The binder covers a mostly helical surface of a Weissella phage tail protein, where nonpolar side chains lie among acidic ones. It is an 83-residue minibinder that meets this surface mainly through its first helix. All structures and changes in binding described here are computed, not measured.

Target sequence: MNIVVKQLRTNPFEIKKSTKNLKKTYRMQLAMATIQDVADDESLDGVSVLKRQMELQDTIVNYTVDMLGLSEKETDKLEELEFDEVVDISLYISMRVTGMSDKEIEESRAEEDKGLDQAQPSK

Starting binder: SVNPYLVKLLLFWGRFFMLRFKNDEEVIEALKEYIKILKENGVSDKSIKKALSYMAGSSFEVEDDMTDEELGEVLLKIVKARQ

The two are predicted to dock like this:
């Protein structure tokens, strides 16, 4: 399938919905889902919590780099973005890999943002 | 406190299941199973309830004794309210 990430380049990226890529996607989503419980784990010291948080950031960036097959230059662009934007890109990729269409994602974002028009011209 | 990534994931899967199933009962069952999977993989019940409470605001109550099915019902209500 083809994915456009305008922040990185104009041409689409090609990603297969393979079992390997689905597993990478689920693994990344679970890392995101667990980070607050790691931060709240009283059996971990502050250095261990910090290492786990840095590991999540690396997981998200590396997931994006690996799934899109980014060049070194494109990776540099990604790492210069605000981290919230990197998270949004990674979630967008994960939504597409798990089976949501661009139309479904755009409709969900428009409803959440209450009037921000990010729909494609042709719908 | 509230896990912002967990909030995004709950919204995503809530909308995903609502778009795939035709009736609320099937959506709630899928959300219940997703919540079980999260807990099996290290996400605490507390973190899920905090995320849902944040998402619900004052519109819906999230109680400490809610089952996964009841949490799935709340999540479906949240997703519908945001559409």
């Amino acid at each position: 399938m083809n994915i456009v990430v305008k922040q990185l380049r104009t041409n689409p990226f090609e990603i297969k919905k393979s079992t390997k890529n689905l597993k990478k996607t689920y693994r990344m989503q679970l890392a995101m889902a667990t980070i607050q419980d790691v931060a709240d784990d009283e059996s971990l010291d502050g250095v261990s919590v910090l290492k786990r948080q840095m590991e999540l950031q690396d997981t998200i960036v590396n997931y994006t780099v690996d799934m899109l097959g980014l060049s070194e230059k494109e990776t540099d662009k990604l790492e210069e973005l605000e981290f919230d934007e990197v998270v949004d890109i990674s979630l967008y990729i994960s939504m597409r890999v798990t089976g949501m269409s661009d139309k479904e994602i755009e409709e969900s974002r428009a409803e959440e943002d209450k009037g921000l028009d990010q729909a494609q011209p042709s719908k | 406190s509230v896990n912002p990534y967990l909030v995004k994931l709950l919204l995503f899967w809530g909308r995903f299941f609502m778009l795939r199933f035709k009736n609320d009962e099937e959506v709630i069952e899928a959300l219940k199973e997703y919540i079980k999977i999260l807990k099996e993989n290290g996400v605490s019940d507390k973190s899920i309830k905090k995320a849902l409470s944040y998402m619900a605001g004052s519109s819906f109550e999230v109680e400490d004794d809610m089952t996964d099915e009841e949490l799935g019902e709340v999540l479906l209500k949240i997703v519908k309210a945001r559409q």

Each step mutates the binder and is compared with the baseline, the best design so far.

## Step 1: L11R

Binder Leu11 has no steady contact with the target. Is the L11R variant predicted to bind less well than the baseline? No, about as well. Arg11 forms a salt bridge with target Glu112, but exposed charge pairs often gain little over contact with water. Leucine stays.

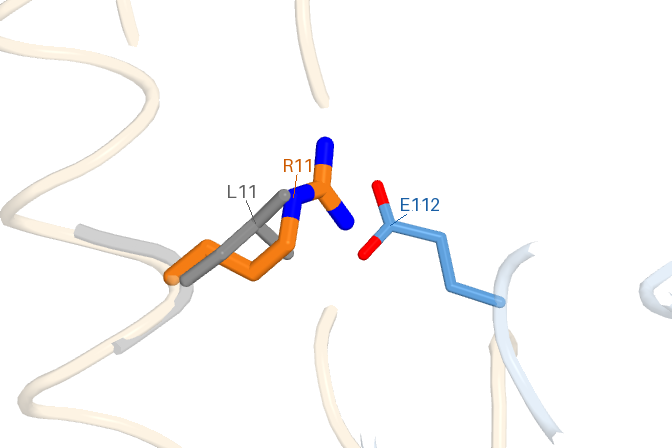
L11R near Glu112, with the old side chain gray, the new one orange and target residues blue. These views use one predicted model apiece and draw its polar contacts as dashes; the text goes by what most predictions agree on, which may be fewer bonds.

## Step 2: N41F

Asn41, in the binder's second helix, rests against target Leu30. Does N41F enhance predicted binding? No, it reduces it, and is dropped. Phe41 also rests on Leu30, so the contacts do not explain the loss.

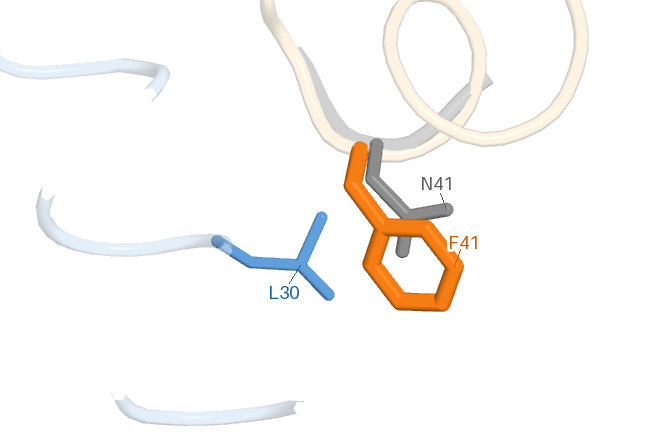
N41F beside target Leu30.

## Step 3: W13N

Trp13, in the first helix, lies against target Tyr26 and Thr98 and hydrogen-bonds to Gln29. Is W13N likely to strengthen binding? No, it probably weakens it greatly. Asn13 holds none of these contacts, and binder Leu9 loses target Ala33. Asparagine seems too short to fill the space, so tryptophan stays.

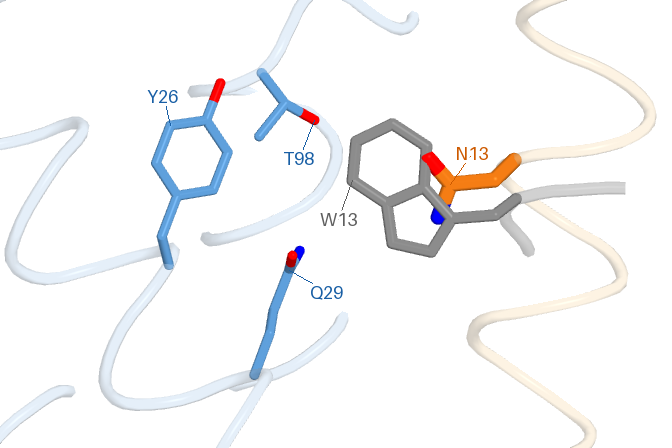
W13N with target Tyr26, Gln29 and Thr98.

## Step 4: R15Y+Q83Y

Arg15, in the first helix, touches target Ser108 and hydrogen-bonds to its backbone, while the binder's terminal Gln83 grazes target Glu111. Is R15Y+Q83Y expected to bind less well than the baseline? No, about equally. Tyr15 meets target Met100, Glu104 and Ser108 and hydrogen-bonds to Glu107, and Tyr83 leans on Glu111. The new contacts may merely offset what arginine offered. Neither mutation is kept.

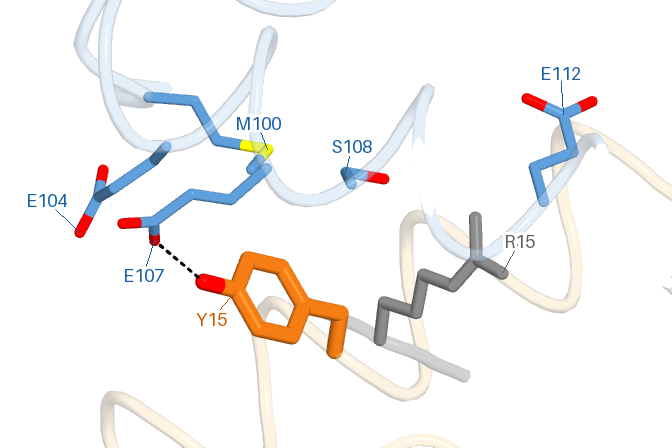
R15Y with target Met100, Glu104, Glu107 and Ser108.

## Step 5: K8R+Y54E

Lys8, in the first helix, forms a salt bridge with target Asp88, and Tyr54, in the third, has no steady target contact. Does K8R+Y54E enhance modelled binding? Yes, and it becomes the baseline. Arg8 keeps the bridge and adds contact with target Leu91, while Glu54 stays clear. Arginine's longer reach and flat tip may help, but the two mutations cannot be credited separately.

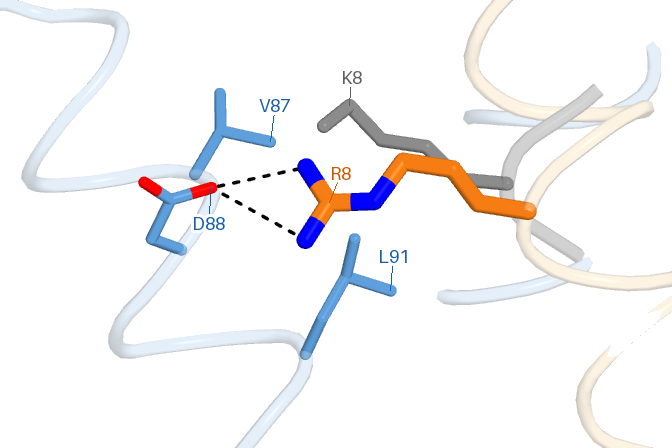
K8R with target Val87, Asp88 and Leu91.

## Step 6: P4L

Pro4, at the start of the binder's first helix, has no lasting target contact. Is P4L likely to strengthen binding? Yes, likely, and it joins the baseline. Leu4 makes no steady contact either, but binder Tyr5 now reaches target Leu56, and binder Leu6 meets target Ala33. Replacing the rigid proline may let this end of the helix settle closer.

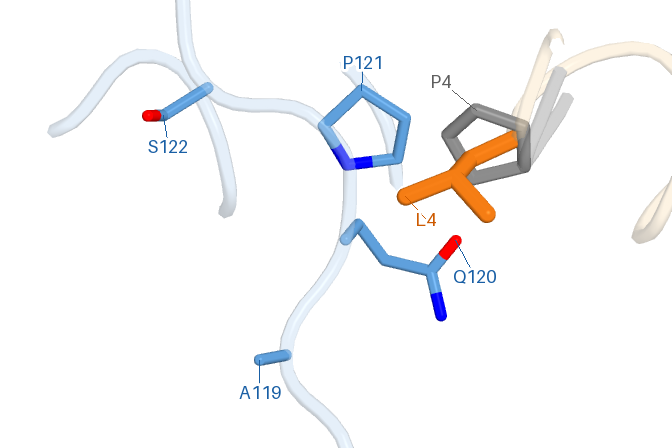
P4L with target Ala119, Gln120, Pro121 and Ser122.

## Step 7: F12M+N23T

Phe12, in the first helix, sits on target Met95 and Met100, while the binder's loop residue Asn23 has no steady partner. Is F12M+N23T predicted to bind less well than the baseline? No, just about as well. Met12 retains only Met95, and Thr23 finds no partner. A flexible nonpolar chain may be enough here, but the baseline stands.

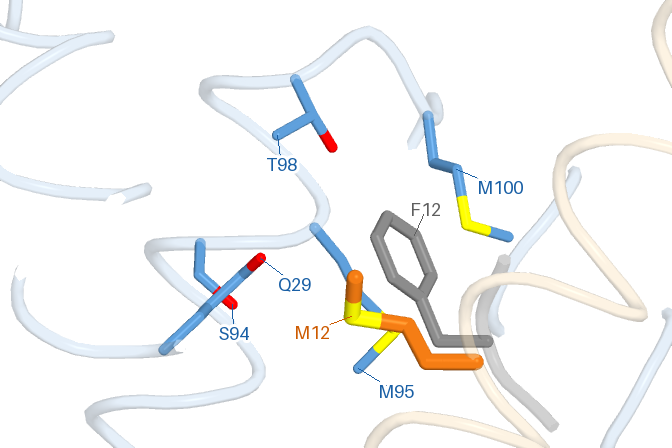
F12M with target Met95, Thr98 and Met100.

## Step 8: G14A+R15N

In the first helix, Gly14 has no steady target contact and Arg15 rests on target Ser108. Does G14A+R15N enhance predicted binding? No, it is essentially unaltered, and neither mutation is kept. Ala14 gains no contact and Asn15 only brushes Ser108. Together with step 4, this suggests that position 15 contributes little.

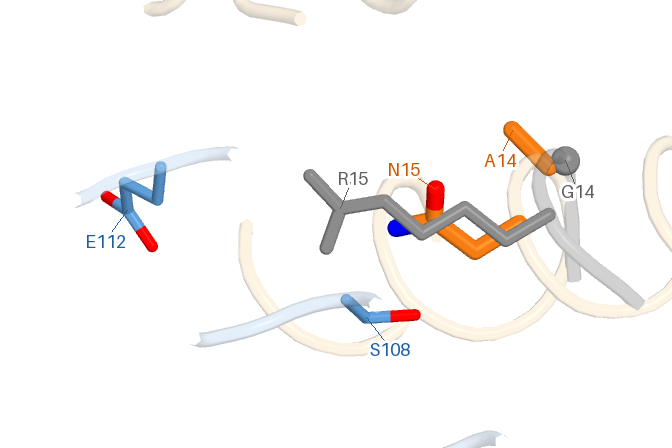
G14A+R15N with target Ser108 and Glu112.

## Step 9: L9N+L38M

Leu9, in the first helix, presses against target Gln29 and Ala33, and Leu38, in the second, just grazes Ala33. Is L9N+L38M likely to strengthen binding? No, it probably weakens it severely, and the pair is discarded. No reliable bound arrangement emerges. Burying a polar amide at position 9 could be costly, though Met38 may share the blame.

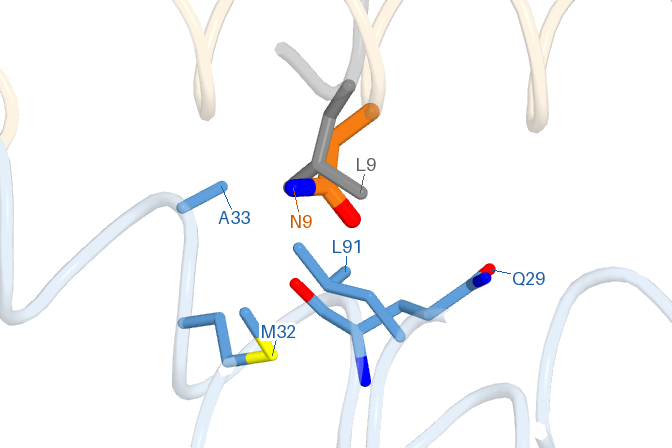
L9N with target Gln29, Met32, Ala33 and Leu91.

## Step 10: L19F+L38F

Binder Leu19, late in the first helix, touches target Glu104, and binder Leu38 skims target Ala33. Is L19F+L38F expected to bind less well than the baseline? Yes, far less well, so both leucines stay. Yet Phe19 adds target Met100 and Phe38 lies against target Leu30 and Ala33. These contacts do not account for the drop, although either ring might strain the surrounding packing.

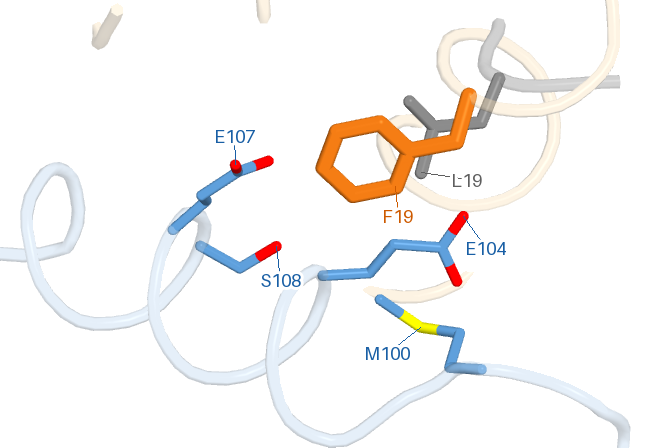
L19F with target Met100, Glu104, Glu107 and Ser108.

## Step 11: L9I

Binder Leu9 lies against target Gln29 and Ala33. Does L9I enhance computed binding? No, it is about the same, and leucine stays. Ile9 keeps Gln29 and trades Ala33 for target Met32. Similar size and nonpolar character apparently matter more than exact shape.

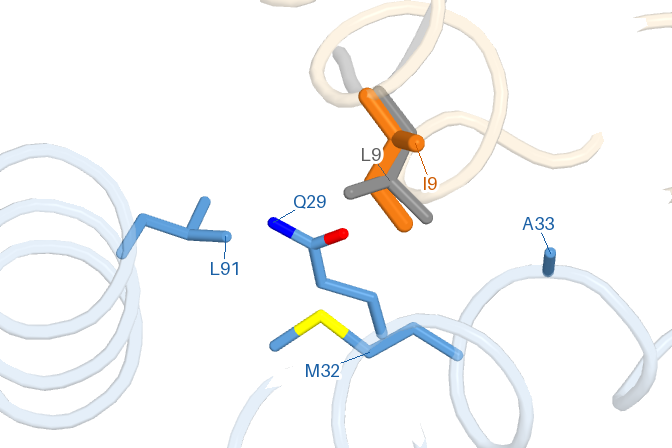
L9I with target Gln29, Met32, Ala33 and Leu91.

## Step 12: W13Y

Binder Trp13 spans target Tyr26 and Thr98 and hydrogen-bonds to Gln29. Is W13Y likely to strengthen binding? No, it is probably neutral, and is not adopted. Tyr13 gives up Tyr26 and Thr98 but leans on Gln29 and preserves the hydrogen bond. Unlike asparagine, it seems to hold a polar group far enough out to reach this partner.

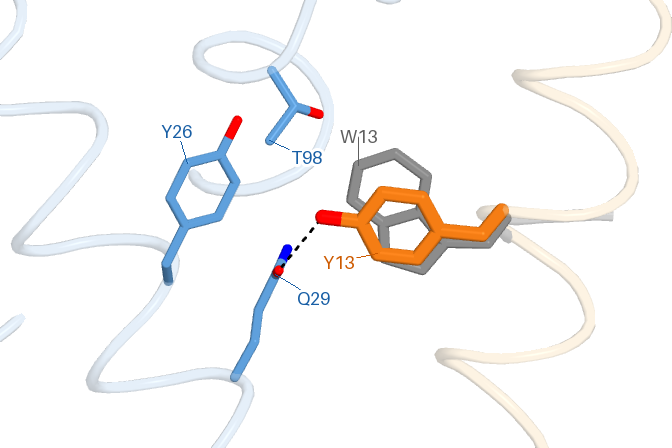
W13Y with target Tyr26, Gln29 and Thr98.

## Step 13: R8A+L9K

Binder Arg8 pairs with target Asp88, touches Leu91 and sits near the like-charged Arg109. Binder Leu9 contacts target Gln29 and Ala33. Is R8A+L9K predicted to bind less well than the baseline? Yes, much less well, and it is set aside. Its placement on the target is uncertain. Alanine cannot form the salt bridge and lysine brings charge to a largely nonpolar spot, so either could be responsible.

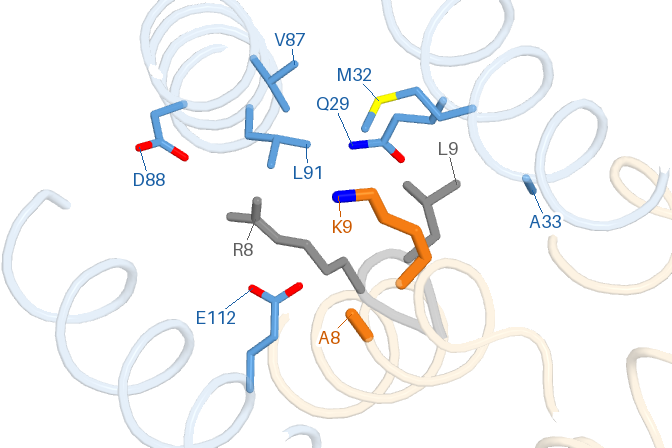
R8A+L9K with target Gln29, Ala33, Asp88 and Leu91.

## Step 14: L38Q

Binder Leu38 makes only glancing contact with target Ala33. Does L38Q enhance predicted binding? No, it reduces it sharply, leaving no dependable bound structure. Leucine, which stays, may mainly support the binder's own helix packing. That would also fit the losses with methionine and phenylalanine here, though both came with other mutations.

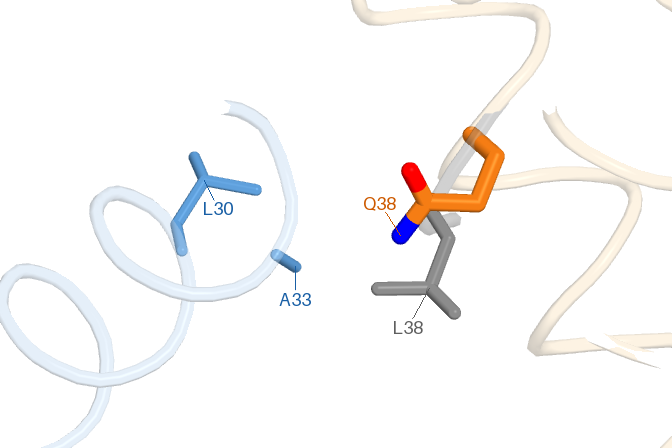
L38Q laid onto the baseline's pose, with target Leu30 and Ala33.

## Step 15: V43F

Val43, in the loop after the binder's second helix, sits against target Ala33 and Thr34. Is V43F likely to strengthen binding? No, it probably weakens it drastically, and valine stays. The variant cannot be placed with confidence, perhaps because a ring is too bulky this close to the target helix.

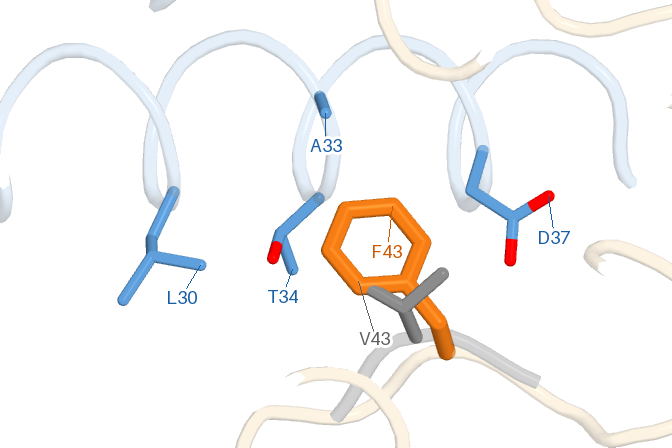
V43F with target Leu30, Ala33, Thr34 and Asp37.

## Step 16: N3Y+R20Q

Binder Asn3, just before the first helix, hydrogen-bonds to the backbone of target Met32 and Ala33 and touches Gln36. At that helix's far end, Arg20 bonds to the backbone of target Gly99 and pairs with Glu104. Is N3Y+R20Q expected to bind less well than the baseline? Yes, far less well, and it is dropped.

Tyr3 keeps only Gln36, and Gln20 has no steady contact. Binder Tyr5, Leu6 and Leu19 also lose target Leu56, Ala33 and Glu104, respectively. The helix appears loosened at both ends, though each mutation's share is unknown.

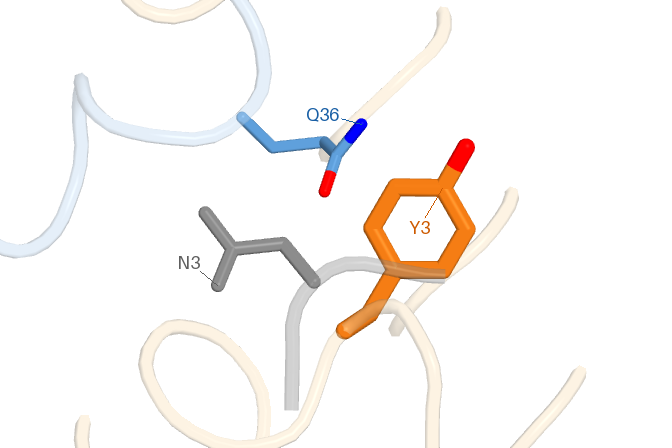
N3Y with target Gln36, the old binder laid onto the new pose.

## Step 17: R8L+R15N

Binder Arg8 engages target Asp88 and Leu91, and binder Arg15 touches target Ser108. Does R8L+R15N enhance modelled binding? No, it reduces it greatly, and both arginines stay. Leu8 meets target Glu112 instead, and Asn15 has no steady partner. Binder Tyr5, Leu6 and Arg20 lose target Leu56, Ala33 and Gly99, respectively. Because R15N is tolerated alongside G14A, losing Arg8 is the likelier cause.

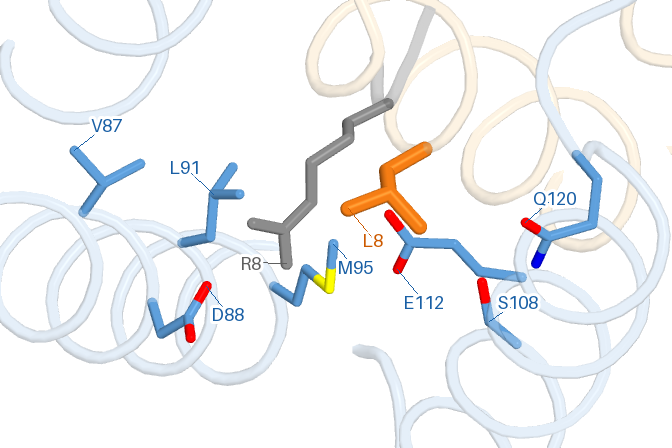
R8L with target Asp88, Leu91 and Glu112.

## What this target wants

The best design carries P4L+K8R+Y54E. It has a confidently modelled interface and is predicted to bind better than the starting binder.

Final binder: SVNLYLVRLLLFWGRFFMLRFKNDEEVIEALKEYIKILKENGVSDKSIKKALSEMAGSSFEVEDDMTDEELGEVLLKIVKARQ

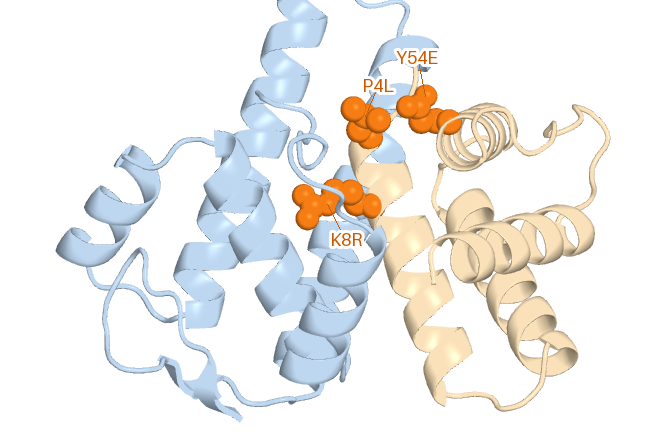
The final complex, with the target pale blue, the binder pale orange and side chains that differ from the start as orange spheres.

The predictions favor a first helix with a largely nonpolar face. That means leucine or isoleucine at binder position 9, phenylalanine or perhaps methionine at 12 against target Met95, and tryptophan or tyrosine at 13 to hydrogen-bond with target Gln29. Binder Tyr5, never varied, covers target Met32, Ile35, Leu56 and Val87, and leucine is preferred to proline beside it at position 4.

Around this face, the predictions favor keeping the polar anchors: a positive side chain at 8 for target Asp88, and the Asn3 and Arg20 pair at the helix ends. Binder Ser44 and Ser47, also untested, hydrogen-bond to target Asp37. Positions 11 and 15 appear tolerant.

The models argue against a short polar residue at 13, phenylalanine at 41 or 43, and replacing Leu38 despite its scant target contact. They also disfavor polar or charged residues at 9 and uncharged ones at 8, though that evidence comes only from paired mutations.